# Tuning a minibinder against Dps

The target is the bacterial non-specific DNA-binding protein Dps.

Target sequence: MERSCARVAARPRPRAILRGMYPTQNDLDVRVRTRMVELLNDRLSATIDLFNQAKQAHWNVKGPAFRALHELFDDVAEHVEEWSDTIAERAVALGGNAEGTTQRVAERTSLPAYPLELQAGSAHVEAFSKVLAAYAALVRGAIQIATDAGDADTADLFTEISREADKDLWMVEAHHPRYT

Starting binder: MGLFARLYAEFDRLLARGMSREELDRLLARFERIIPAGGYPPADFRFMRRVLEAEYEEYQAERRERERRQ

The predicted pose of the binder on its target:
């Protein structure tokens, strides 16, 4: 029977190990890292949901602007997939676990539901721009939450995604029927 | 100091003093009214509430465990 009592370092509050946080030499305080992992996993669920909604639009769009919208929605899906990897890996790098399964996404996502019967490009532009705008607002809020929690690097990560989401929103909204 | 920094700081101070569940609920109710006025989505408050409630419950569980070991 081996007793592992080498862990006698005085910790002000023994916690976080019970939540499945992995040991790390990362210098951010464990309470900060735990809070950031929760934020990152919350946004990971929204990001994975957005990916699926972008692919839904990509698969089902029809109409005169088909080629442009079909390719645009797929370009957005590729960006969103990259964002999900970036978010997930930050959570793991902070000592957390990335939680991106379909069941977890369904429990957490706050994005509006995407209608399953849309066909016309204008309908997809309207529906997807609404969801992408909601997602961009979530990412914008994450910048401030991370800043306020004391993790400037997680705030920087979301700032980059925020700029890219704003750019994709512009590209989608430029197809709005009001411009015809 | 930003709004979420003030929420975290007040939560940490109250938790260190043995915050009751009623005190937690009052803290969260106050910030629930303030966060929309700051222009943040309601989802950000719901996220914050979930996180802080989980931290509170974990702290209470750890405290009960220490008291059993004495």
């Amino acid at each position: 029977m081996e007793r592992s009592c080498a862990r006698v370092a005085a910790r002000p509050r023994p916690r976080a190990i019970l939540r499945g946080m992995y040991p790390t030499q990362n210098d951010l305080d464990v309470r900060v890292r735990t809070r950031m992992v929760e934020l990152l996993n919350d946004r990971l669920s929204a990001t994975i949901d957005l990916f699926n909604q972008a692919k839904q639009a990509h698969w089902n769009v029809k109409g005169p602007a088909f080629r442009a919208l079909h390719e645009l929605f797929d370009d957005v899906a590729e960006h969103v997939e990259e964002w999900s990897d970036t978010i997930a890996e930050r959570a793991v790098a902070l000592g957390g676990n990335a939680e991106g399964t379909t069941q977890r996404v369904a429990e957490r996502t706050s994005l509006p539901a995407y209608p399953l019967e849309l066909q016309a490009g204008s309908a997809h532009v309207e529906a997807f721009s609404k969801v992408l705008a909601a997602y961009a607002a979530l990412v914008r809020g994450a910048i401030q939450i991370a800043t306020d929690a004391g993790d400037a690097d997680t705030a920087d990560l979301f700032t980059e995604i925020s700029r890219e989401a704003d750019k994709d929103l512009w590209m989608v909204e430029a197809h709005h029927p009001r411009y015809t | 100091m930003g709004l979420f920094a003030r929420l975290y700081a007040e939560f940490d101070r109250l938790l260190a003093r043995g915050m009751s569940r009623e005190e937690l609920d009052r803290l969260l109710a106050r910030f629930e009214r303030i966060i929309p006025a700051g222009g943040y989505p309601p989802a950000d408050f719901r996220f914050m509430r979930r996180v802080l409630e989980a931290e509170y419950e974990e702290y209470q569980a750890e405290r009960r465990e220490r008291e059993r070991r004495q």

All structures and effects here are computed predictions, and none has been confirmed by experiment.

## Helix 3 and the N-terminus

Round 1: the D44W/E58R/E62T variant should bind far less tightly than the starting design, our incumbent. The model cannot place it reliably. In helix 3, binder D44 gives up a salt bridge to target R43, while R58 brings positive charge near target R15 and R19. Either could hurt, and the loss of E62, which only grazes target R15, cannot be assessed separately.

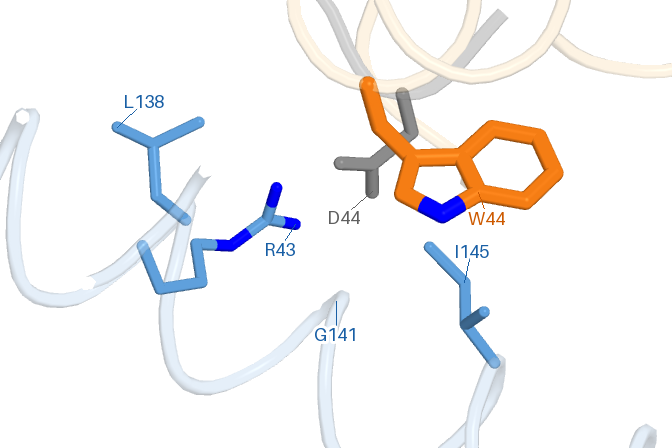
D44W overlaid on the earlier pose near target R43 and I145, with old side chains gray, new ones orange and target residues blue. The close-ups each come from a single predicted structure, whose polar contacts are dashed; only those that persist from model to model count as bonds in the text.

Round 2: introducing R50F lowers predicted binding. Binder R50 pairs with target D42, despite the like charge of target R108 nearby. Phenylalanine instead leans against target R11 in a shifted pose, so the salt bridge seems worth more than that packing.

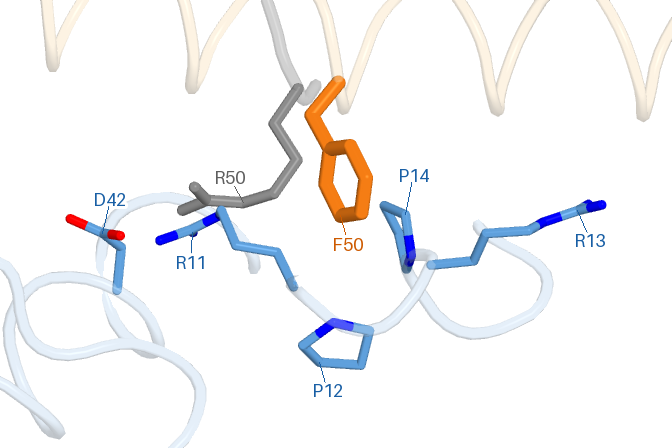
R50F with target R11, P14 and D42.

Round 3: with G2K/A54N in place, the binder is expected to bind worse. Binder position 2 only brushes target D148, even as lysine, and position 54 makes no lasting contact either way. The contacts don't explain the drop.

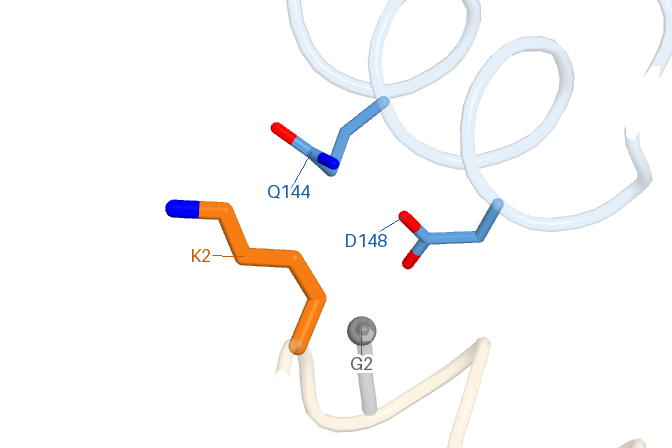
G2K near target Q144 and D148.

Round 4: predicted affinity following M48F turns out higher, and this becomes the incumbent. The methionine grazes target I145, but the phenylalanine has no stable target contact. The pose moves, and binder Y8 and F47 even lose some packing. Any benefit is probably indirect, perhaps in how helix 3 sits within the binder.

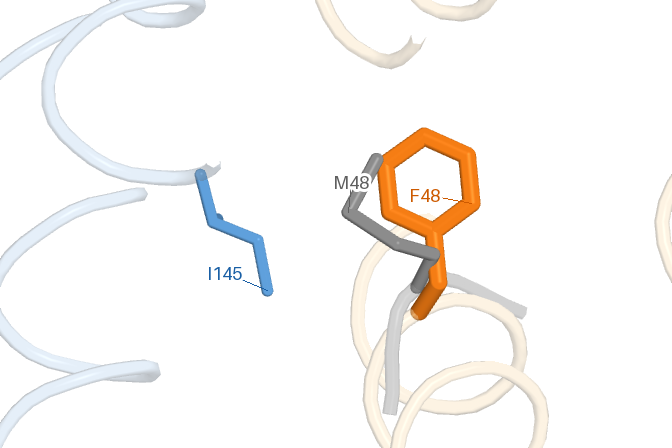
M48F beside target I145.

## The target's arginines and the edge of the site

Round 5: Y8D/E55R/E58W is predicted to cut affinity sharply, and no dependable pose emerges. In the incumbent, binder Y8 rests against target R35, E55 pairs with target R31 and R35, and E58 with target R15 and R19. Putting arginine at 55 likely turns attraction into repulsion, though all three contact sets are at stake.

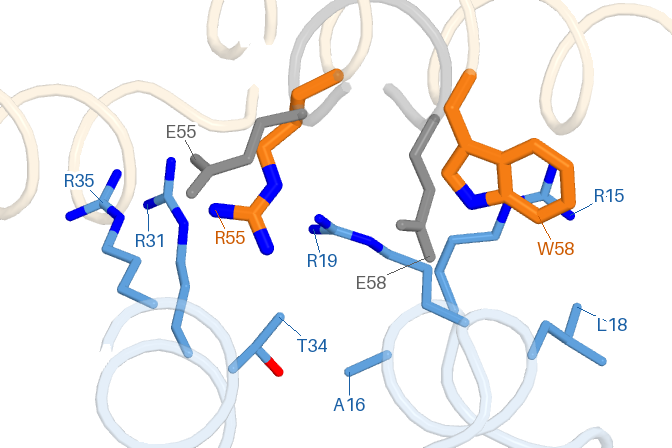
E58W and E55R overlaid on the earlier pose, with target R15, R19, R31 and R35.

Round 6: the Y8F/E58V variant should bind more tightly, and it takes over as incumbent. In helix 1, binder F8 still lies against target R35, so the hydroxyl looks dispensable. V58 trades the salt bridges to target R15 and R19 for hydrophobic contact with target L18, and binder F47 regains target I145. Whichever substitution drives the gain, those two salt bridges appear optional.

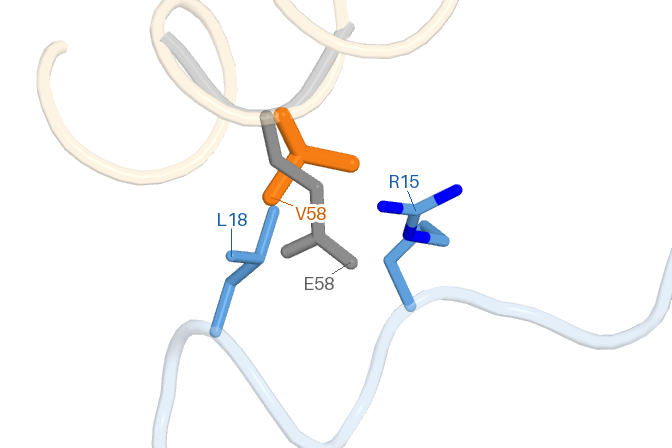
E58V with target R15 and L18, the old binder overlaid on the new pose.

Round 7: introducing Y40L/D44N/E67R greatly lowers modelled binding. The binder's loop residue Y40 covers target G141 and I145, whereas leucine hardly reaches G141. N44 escapes the like charge of target D42 but reduces the salt bridge with target R43 to a hydrogen bond. Position 67 stays clear of the target, so I suspect the other two.

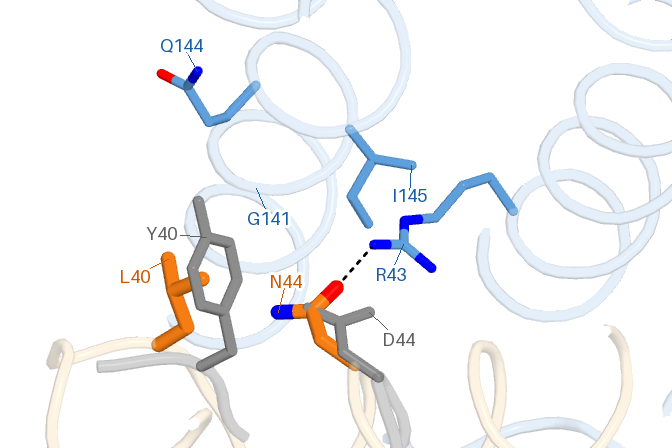
D44N and Y40L with target R43, G141, Q144 and I145.

## The central patch and target R31/R35

Round 8: with D12Q/F47L/E67R, the binder is expected to bind much worse, and its pose is uncertain. Neutralizing binder D12 removes salt bridges to target R31 and R35. F47L shrinks the side chain spanning target E38, L39, D42 and I145, while position 67 had no contact to lose. The blame cannot be divided here.

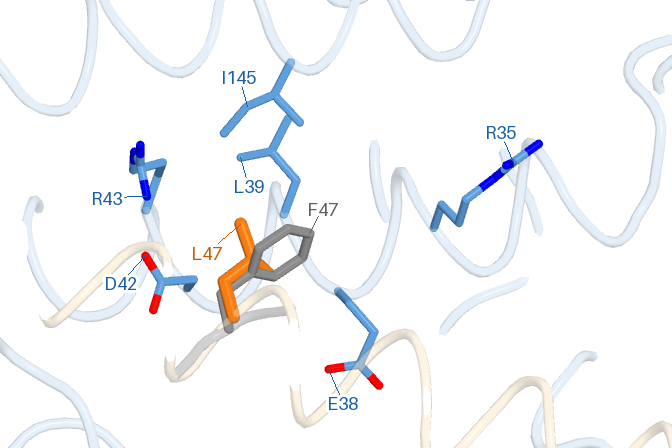
F47L among target E38, L39, D42 and I145.

Round 9: computed affinity following V51I/L52F/E65R comes out higher, making this the incumbent. Binder V51 touches target R35 and E38, while I51 keeps only E38. F52 newly skims target R35, and position 65 remains out of contact. Elsewhere, binder F4, F8 and F48 gain packing against target Q144, D148 and I145 respectively, which suggests a snugger overall fit.

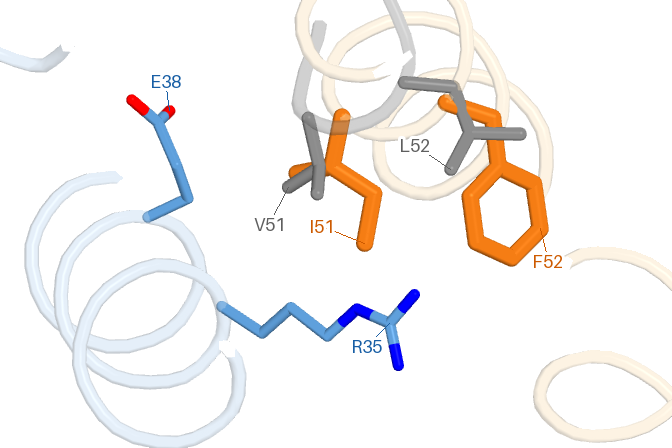
V51I and L52F beside target R35 and E38.

Round 10: D12I is predicted to be strongly affinity-reducing, leaving no credible pose. This lone substitution is a clean test of binder position 12. Isoleucine cannot replace the carboxylate's salt bridges to target R31 and R35, which suggests that they anchor helix 1. That would also fit the D12Q variant in round 8.

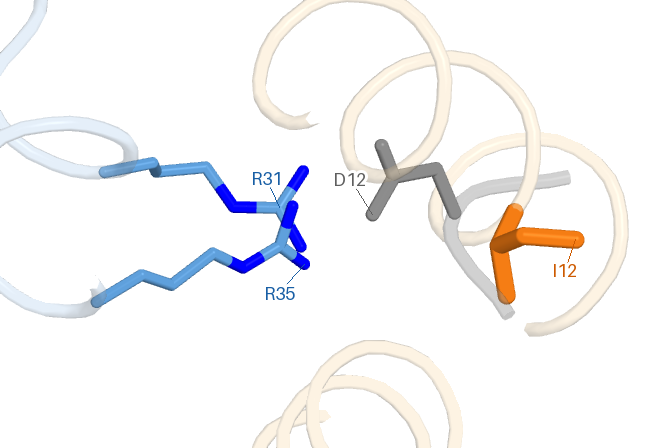
D12I overlaid on the earlier pose, with target R31 and R35.

Round 11: the R17A/R49E/R69E variant should bind about as well as the incumbent, which stays. None of the three binder arginines holds a lasting target contact, which may be why so large a charge change is tolerated. The pose shifts and E49 meets target P14, to no evident advantage.

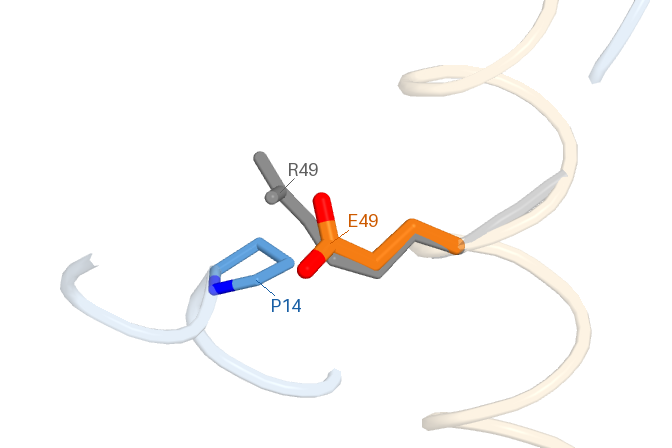
R49E near target P14, the old binder overlaid on the new pose.

Round 12: introducing G2N/F11E/F48I lowers predicted binding steeply. Binder F11 only grazes target R31 and R35, and E11 forms salt bridges with both. However, the pose shifts, binder F4 and F8 lose packing, and I48 drops the contact with target I145. N2 remains marginal. Perhaps F11 supports the binder's own core, a job glutamate would do poorly.

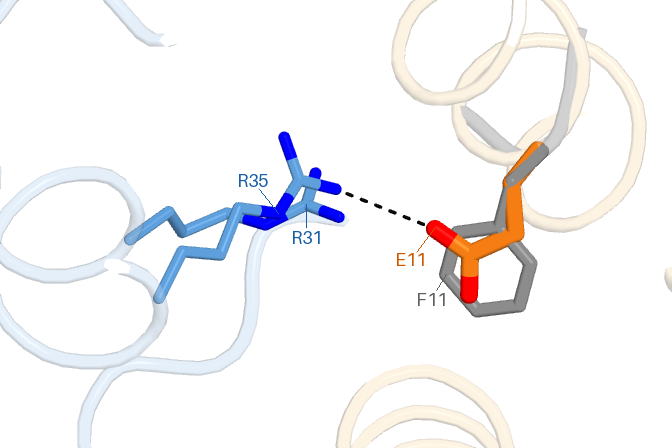
F11E with target R31 and R35, the old binder overlaid on the new pose.

Round 13: with R50K/E55S in place, expect much weaker binding. Binder R50 now bridges target E38 and D42. Lysine keeps the charge but makes neither bridge, and still sits near target R108. S55 loses the salt bridges to target R31 and R35, and the pose moves. Helix 3 thus appears to lose two charged anchors at once.

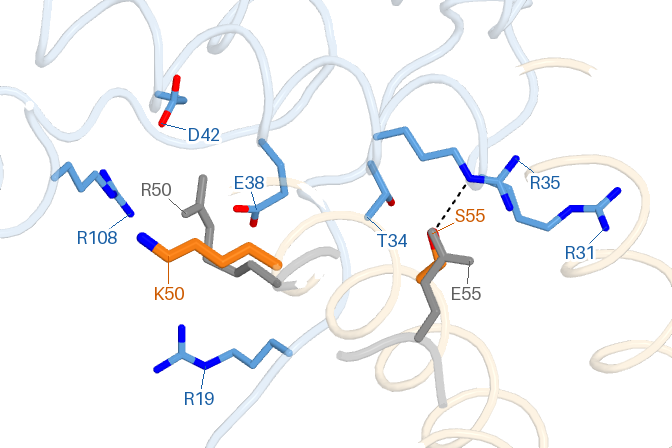
R50K and E55S with target R31, R35, E38, D42 and R108.

Round 14: predicted affinity following F11E/F47L/E62V is far lower. Binder E11 again pairs with target R31 and R35 in a shifted pose. L47 keeps target E38 and L39 but loses D42, and position 62 is off the interface. F11E is shared with round 12, which casts suspicion on it, though it is never tested alone.

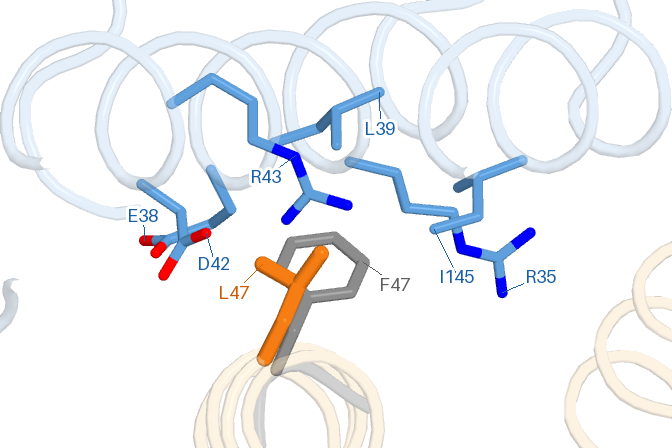
F47L with target E38, L39 and D42.

Round 15: P41A/F47V/F48I is modelled as affinity-enhancing and becomes the incumbent. Binder position 41 brushes target L138 as either residue. V47 keeps target L39 and D42 but releases E38, and I48 leaves target I145. Meanwhile binder D44, R50 and I51 gain packing against target I145, E38 and R35 respectively, so the smaller side chains may let helix 3 settle closer. Position 47 evidently need not be aromatic, and F48I looks a less likely culprit for round 12.

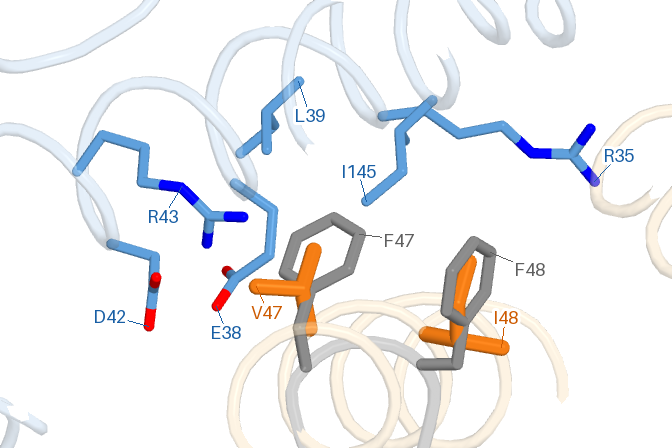
F47V and F48I with target E38, L39, D42 and I145.

## Helix 1 against target D148

Round 16: the A5F/F8I variant should bind far less tightly than the incumbent. Binder F5 keeps alanine's backbone hydrogen bond and packing with target D148. I8 holds target R35 and A149 but loses D148. New contacts from binder F4 and Y40 come with lost ones, F4 to target Q144 and E55 packing to target R31. Added bulk at 5 or the missing ring at 8 could be responsible.

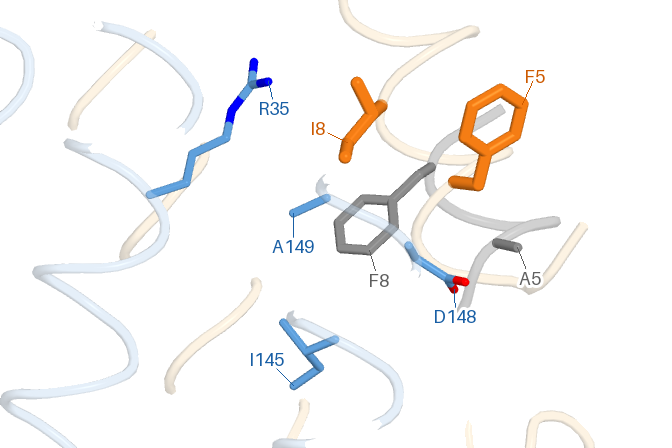
F8I and A5F with target R35, I145, D148 and A149.

## What the target wants

The best design comes from round 15 and is predicted to bind far better than the start, with a confidently modelled interface. It carries Y8F/P41A/F47V/M48I/V51I/L52F/E58V/E65R.

Its sequence: MGLFARLFAEFDRLLARGMSREELDRLLARFERIIPAGGYAPADFRVIRRIFEAEYEVYQAERRRRERRQ

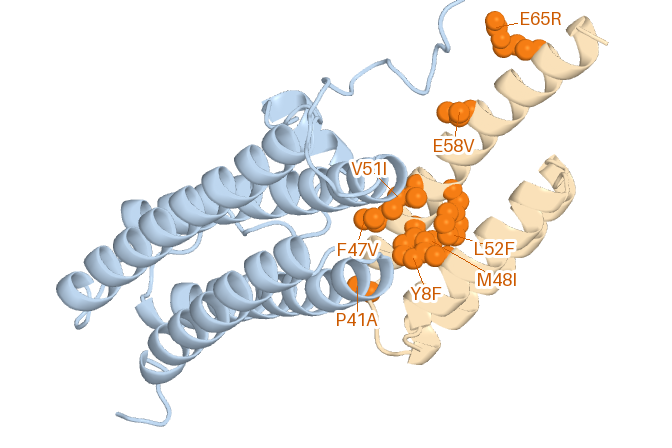
The final complex, target pale blue and binder pale orange, with side chains that differ from the start as orange spheres.

The predictions favor matching the target's charges. On the binder, keep D12 and E55 facing target R31 and R35, R50 against target E38 and D42, and D44 against target R43. Positions 12 and 50 have the firmest support, since each is changed alone.

Around those anchors, they favor the start of helix 1 hydrogen-bonding to target D148 through its backbone, with F4 over target Q144 and I145, a small residue at 5, and an aromatic ring at 8 against target R35. Y40 covers target G141 and Q144. Modest hydrophobic side chains suit binder positions 47 and 51, over target L39 and E38, although most of these preferences rest on combined substitutions.

Avoid removing the charged anchors or assuming lysine can stand in for R50. Be wary of glutamate at binder position 11, too: both variants carrying it gain salt bridges yet are predicted to bind far worse.